Substitutions in a minibinder against a 4Fe-4S binding protein from Eubacteriales

The starting design is a helical minibinder that lays its second and third helices against a mostly loop-built surface of a 4Fe-4S binding protein from Eubacteriales. The structures and binding changes described here all come from a computer model, and none is measured.

Target sequence: MAIKRKFPARTATVHCSGGCRAKRDENGGLLCAYGCVACGACVEACRFGAVQINDLGCAEVDEEKCIGCGACARKCPRGLIDLRRTEDRIAVLCSNRDKGFDPATKTGARTVCDVSCIGCGLCVKKCPADAIHVVEFRAVIDYERCLSCGACGDVCPRHAIRDRFGIITEKR

Starting binder: GLKHYSMKEIIEMIEELAKKNLSKEELMRELKELQKAFFELDLKQEYGEKEYEKYRKAIIKAIQ

Backbone model:
Amino acid sequence: MAIKRKFPARTATVHCSGGCRAKRDENGGLLCAYGCVACGACVEACRFGAVQINDLGCAEVDEEKCIGCGACARKCPRGLIDLRRTEDRIAVLCSNRDKGFDPATKTGARTVCDVSCIGCGLCVKKCPADAIHVVEFRAVIDYERCLSCGACGDVCPRHAIRDRFGIITEKR
Amino acid sequence: GLKHYSMKEIIEMIEELAKKNLSKEELMRELKELQKAFFELDLKQEYGEKEYEKYRKAIIKAIQ
Repeated sequence: MAIKRKFPARTATVHCSGGCRAKRDENGGLLCAYGCVACGACVEACRFGAVQINDLGCAEVDEEKCIGCGACARKCPRGLIDLRRTEDRIAVLCSNRDKGFDPATKTGARTVCDVSCIGCGLCVKKCPADAIHVVEFRAVIDYERCLSCGACGDVCPRHAIRDRFGIITEKR
Repeated sequence: GLKHYSMKEIIEMIEELAKKNLSKEELMRELKELQKAFFELDLKQEYGEKEYEKYRKAIIKAIQ
């Protein structure tokens, strides 16, 4: 079987989708200690127009324009951007590492963002390949096992798991 | 040039892998290699959401 790659071997992903769905203090500062602050450093770093602040106010990579150079990843002050094999299309779009909710303090990942991962584990139960697990209170994918089926996104109550190429659409 | 597969052919390849006497780990490795080959055929642009749904169901069924 002769295969010619249409995309670069690796492309970038921003591991946050909060934007206007993330909570902010009275000065406009993001309450989530981990998420995208919409600073635009990644946009300025990208020479190919592949990165922009989307309509929701969160950085997003156009995988079809990305060449995998890593400039955006090196400039993100929150460390939200990694390079991954382009065929590994399912991504968890949250980097919050706090508990989903702590009843004693009444705070947590749930209270700072409407689309944060809360570590509930529904994706773990749904994954047929045993490829996704809760690590440091958030879902993390083992891409050596993931078969890109998208079943995890179908059950995520926080809407935090997405097909980077948009074919497998998230159910509401 | 790239070989063009129908979705039926892709599903048949998945189903044939599932019929072999492979351990679950061996099957997953083979399916991962197959998934890489199909991604390189640009499944997003060739088949769309409806046909990709058939592919993902076939993958899920194969590894249950």

Binder L31, K32, Q35 and I59 gather around target L147, with Q35 also hydrogen bonding to the target's E87 backbone and S148. Further along, binder F39 rests against target F7 and F165, while binder R56 reaches target C149 and D154. Each trial is compared with the parent sequence, meaning the best design up to that point.

Trial 1 changes R to Y at position 56 and produces looser predicted binding. The arginine hydrogen bonds to the target's C149 backbone and forms a salt bridge with target D154. Tyrosine cannot supply that charge, but the model finds no reliable pose for this variant, so any structural explanation is tentative.

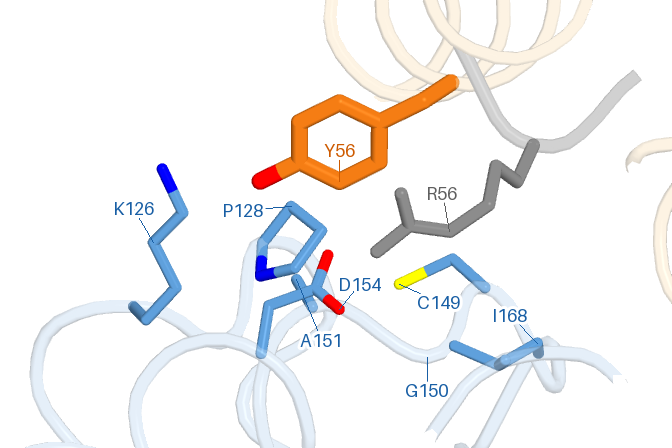
R to Y at position 56 near target C149, D154 and I168, with the old side chain gray, the new one orange and target residues blue. The close-ups each come from a single predicted structure, whose polar contacts are dashed; the description keeps to bonds found in a majority of the models.

Trial 2 tries R to Q at position 56, and the predicted hold on the target is firmer. Glutamine keeps the bond to the target's C149 backbone and meets D154 with a hydrogen bond in place of the salt bridge. A flexible hydrogen bond donor apparently suffices here, though these contacts don't explain why it comes out ahead. Q56 enters the parent sequence.

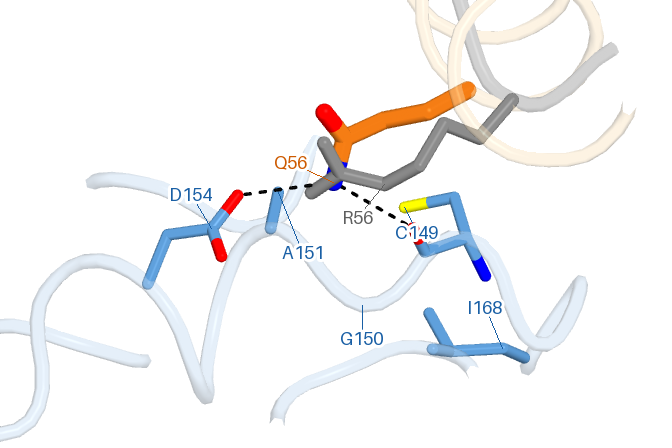
R to Q at position 56, with target C149, A151 and D154.

In trial 3, Q to L at position 56 brings a large decrease in predicted affinity. Leucine has no polar tip to offer target C149 or D154, which is a plausible cause, but again the pose is too uncertain to interpret.

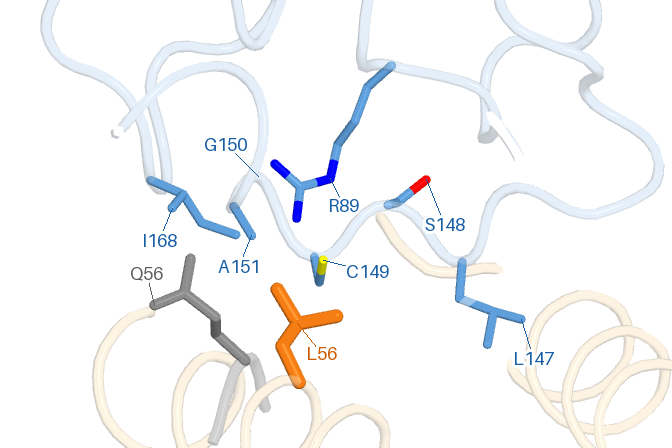
Q to L at position 56, with target S148, C149 and I168.

With K to M at position 44, in trial 4, predicted binding worsens. In the parent sequence this lysine only grazes target R5, and methionine finds no lasting partner. So small a contact change doesn't account for the loss.

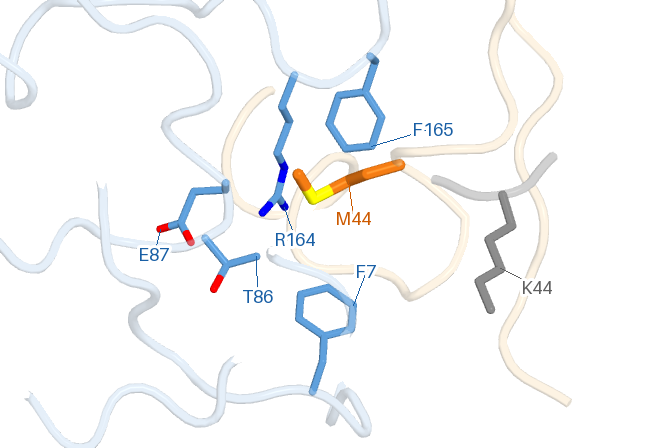
K to M at position 44 near target F7, E87 and F165, with the old binder overlaid on the new pose.

Trial 5, Q to N at position 35, produces much looser modelled binding. Glutamine links the target's E87 backbone to S148, whereas asparagine bonds to the target's L147 backbone instead, and the pose shifts. Being one methylene shorter, it probably cannot span the two loops.

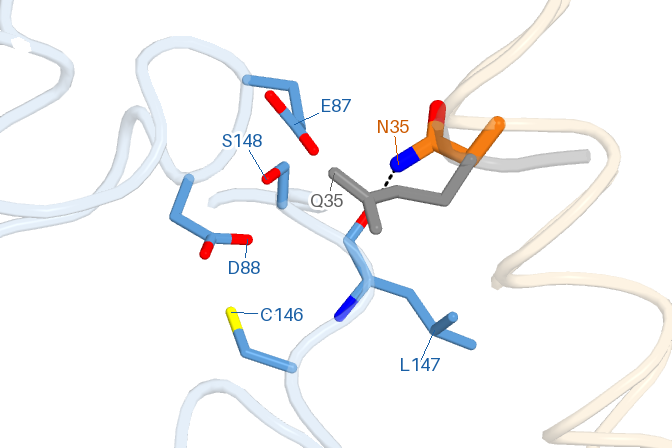
Q to N at position 35, with target E87, L147 and S148.

Trial 6 changes Y to K at position 47, and the computed hold is firmer. Neither residue touches the target consistently, so the benefit may be indirect. Elsewhere, binder E40 gains a salt bridge with target K4 and a backbone hydrogen bond with target R5, while binder K32 loses its salt bridge with target D88. K47 is carried forward.

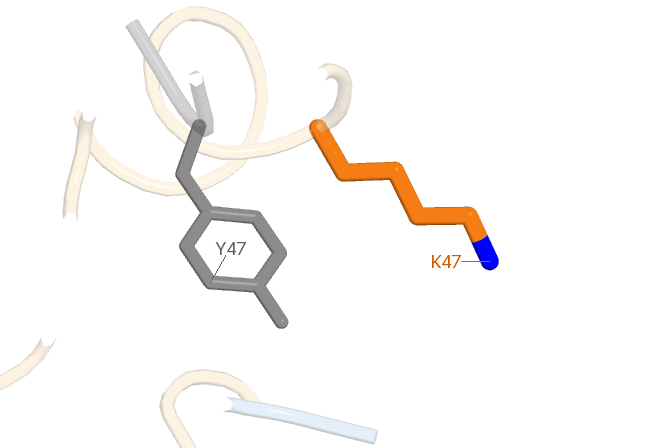
Y to K at position 47, with no target residue close enough to draw.

For L to W at position 43, in trial 7, predicted affinity increases. Leucine touches target I168, but tryptophan settles against a different patch, target R5 through P8 along with E63 and E64, and hydrogen bonds to the R5 backbone. A broad ring with an NH donor seems well suited to this partly polar surface. Binder E40 gives up its new bonds, but binder K32 and Q35 engage target D88, and binder D42 pairs with target R89. W43 joins the parent sequence.

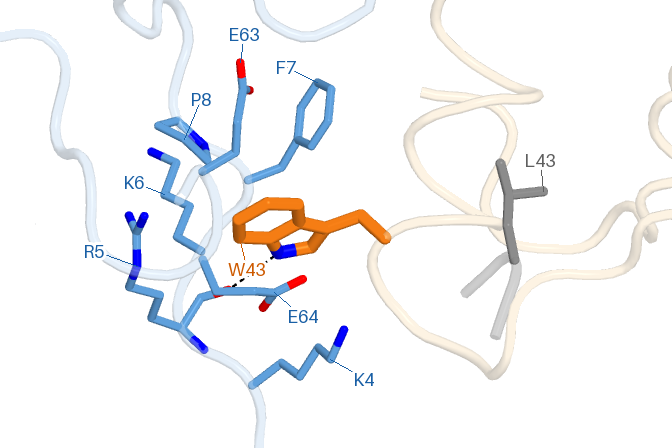
L to W at position 43 beside target R5, F7, P8, E63 and E64, with the old binder overlaid on the new pose.

Trial 8 combines M to I at position 28, G to D at position 48 and Q to R at position 56, and predicted binding improves. R56 restores the salt bridge with target D154, I28 keeps contact with target R145 but leaves L147, and D48 has no steady target partner. Binder K24 also gains a bond to the target's P128 backbone. All three substitutions are kept, but none can be credited alone, especially as glutamine beat arginine earlier.

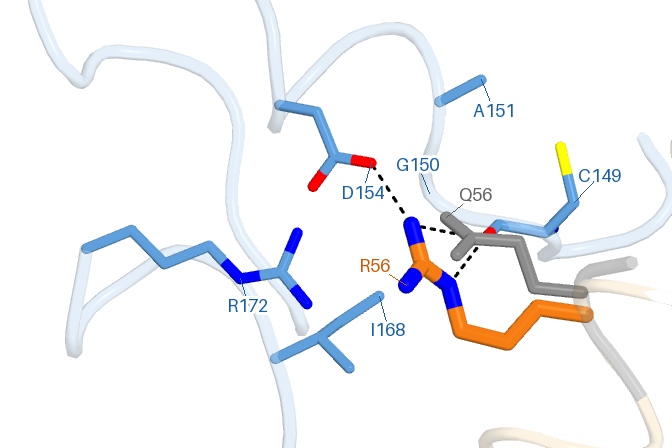
Q to R at position 56, with target C149, D154 and I168.

Trial 9 reverts W to L at position 43 and produces looser predicted binding. Leucine merely brushes target R89 and I167, leaving the patch around target F7 that tryptophan covers. This supports the value of the larger ring in the updated parent sequence too.

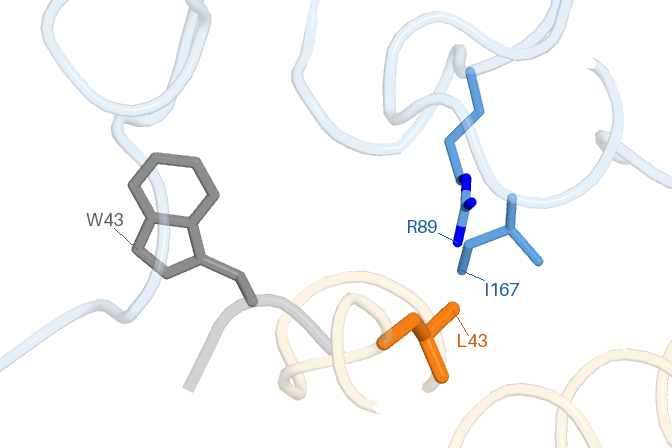
W to L at position 43 near target R89 and I167, with the old binder overlaid on the new pose.

With D to H at position 42, in trial 10, the modelled hold is neither firmer nor looser. The salt bridge with target R89 gives way to glancing contacts with target R89 and I167, suggesting that this charge pair adds little. The parent sequence keeps D42.

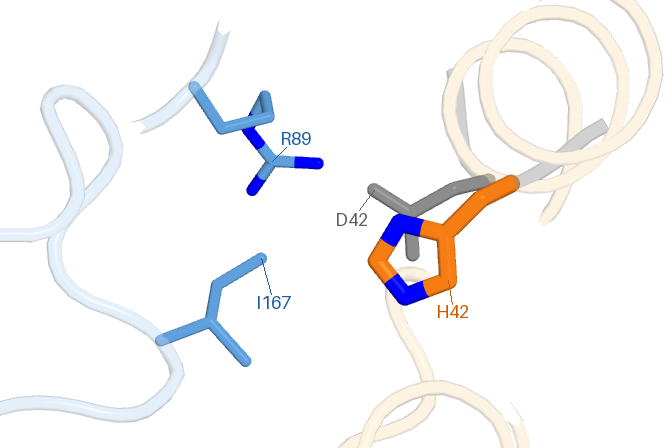
D to H at position 42, with target R89 and I167.

Trial 11 makes I to M at position 28, W to L at position 43 and K to Y at position 47, and predicted affinity falls sharply. M28 adds contact with target A129, but L43 retains only target F7. Y47 loses a salt bridge with target E63 that the lysine has by now acquired. The drop exceeds that for the position 43 reversion alone, so at least one of the other substitutions probably contributes.

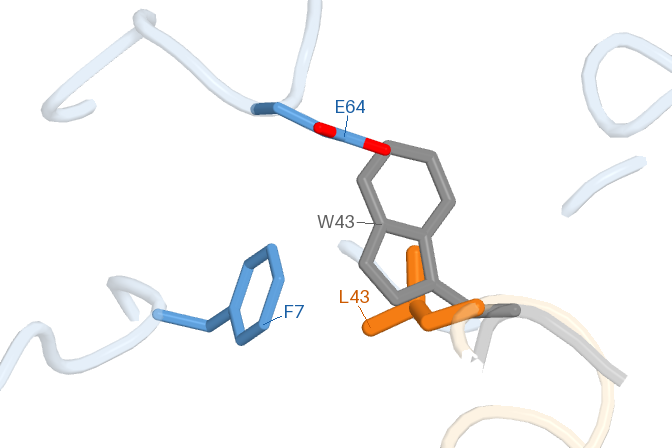
W to L at position 43 near target F7 and E64, with the old binder overlaid on the new pose.

Trial 12 changes R to L at position 56 and I to L at positions 59 and 60, and predicted binding worsens. L59 and L60 touch the same target residues as the isoleucines did, while L56 still contacts target C149 but loses the backbone bond and the D154 salt bridge. Position 56 is the likeliest cause given trial 3, although it isn't isolated here.

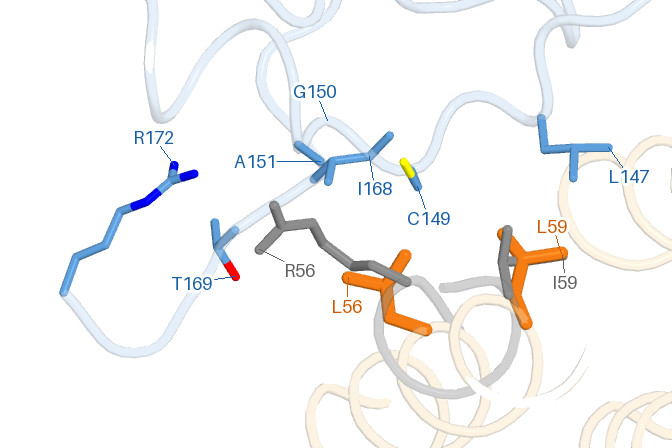
R to L at position 56 and I to L at position 59, with target L147, C149 and I168.

Trial 13, K to L at position 24, produces equivalent computed binding. Leucine drops the hydrogen bond to the target's P128 backbone and only skims target P128 and R145. That bond appears dispensable, and the parent sequence is unchanged.

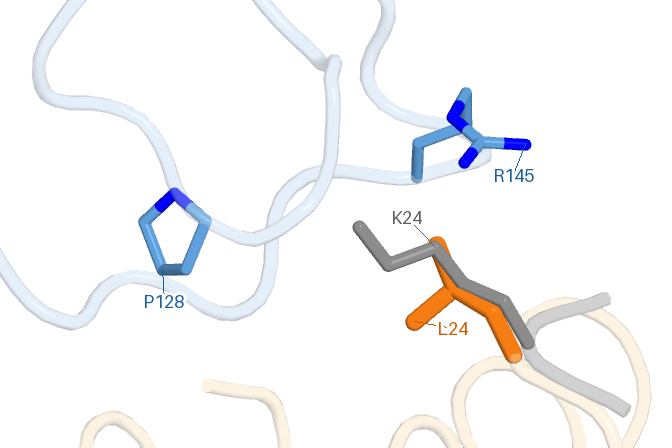
K to L at position 24, with target P128 and R145.

Trial 14 revisits R to Y at position 56, and the predicted hold is far looser. Tyrosine hydrogen bonds to target R89 and abandons the bonds to the target's C149 backbone and D154. The pose shifts, and binder Q35 loses its bonds to target E87, D88 and S148. The rigid ring seems to find new contacts at the expense of the central network.

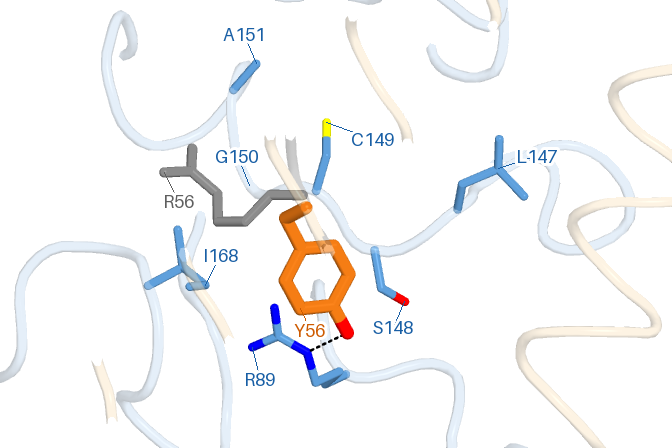
R to Y at position 56, with target R89, S148, C149 and I168.

For E to M at position 49, in trial 15, predicted affinity shows no real change. Both side chains lie against target I167, so the charge seems unimportant to this contact. E49 stays.

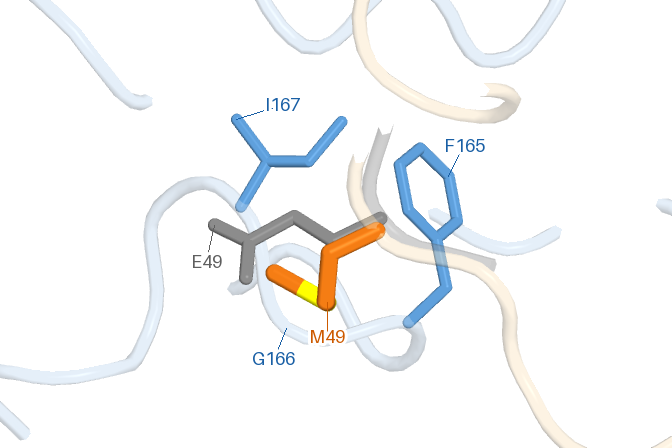
E to M at position 49, with target F165, G166 and I167.

With Y to F at position 52, in trial 16, modelled binding holds. Phenylalanine loses the hydrogen bond to the target's S148 backbone but still covers target I167 and I168, suggesting that the hydroxyl is optional. Y52 remains.

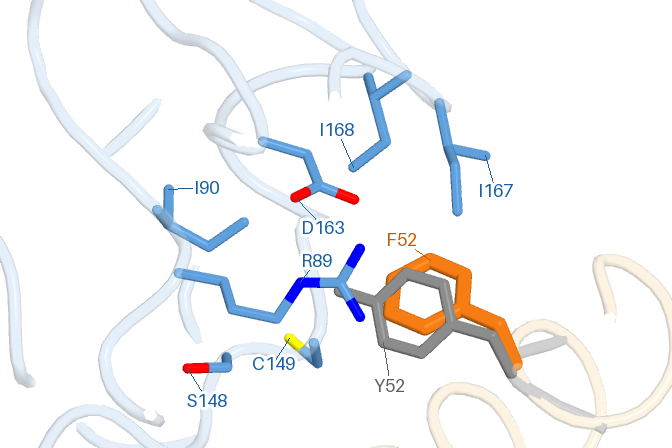
Y to F at position 52, with target S148, I167 and I168.

Trial 17, L to K at position 31, produces much looser predicted binding. Both residues contact target L147, so the list of partners doesn't explain the result. Most likely lysine brings an unpaired charge into a hydrophobic cluster.

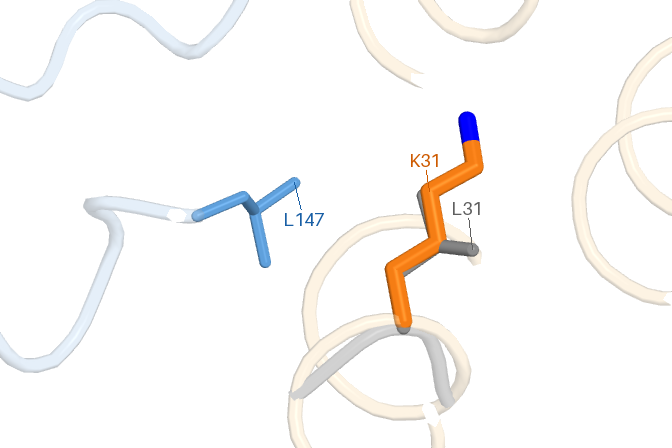
L to K at position 31, with target L147.

The best design overall is the one from trial 8. It differs from the start by I28, W43, K47 and D48, with position 56 back at arginine. It is predicted to bind far more tightly than the starting design, and its interface is modelled with confidence.

Final binder: GLKHYSMKEIIEMIEELAKKNLSKEELIRELKELQKAFFELDWKQEKDEKEYEKYRKAIIKAIQ

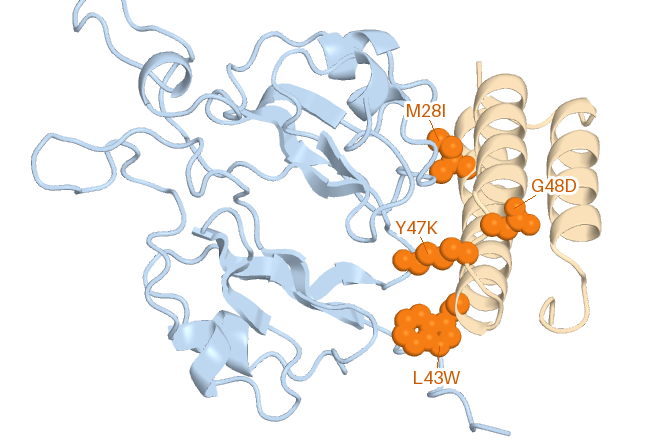
The final complex, with the target pale blue, the binder pale orange and side chains that differ from the start shown as orange spheres.

For this target, the predictions favor a hydrophobic side chain at binder position 31 against target L147, and glutamine at binder position 35 to link the target's E87 and S148 loops. They favor tryptophan at binder position 43 for the patch around target F7, and a flexible donor, arginine or glutamine, at binder position 56 for the target's C149 backbone and D154. Lysine is preferred at binder positions 44 and 47, for less clear reasons, while positions 24, 42, 49 and 52 tolerate the substitutions tried. The binder changes they argue against most are lysine at position 31, a shorter amide at 35, leucine in place of the ring at 43, and leucine or tyrosine at 56.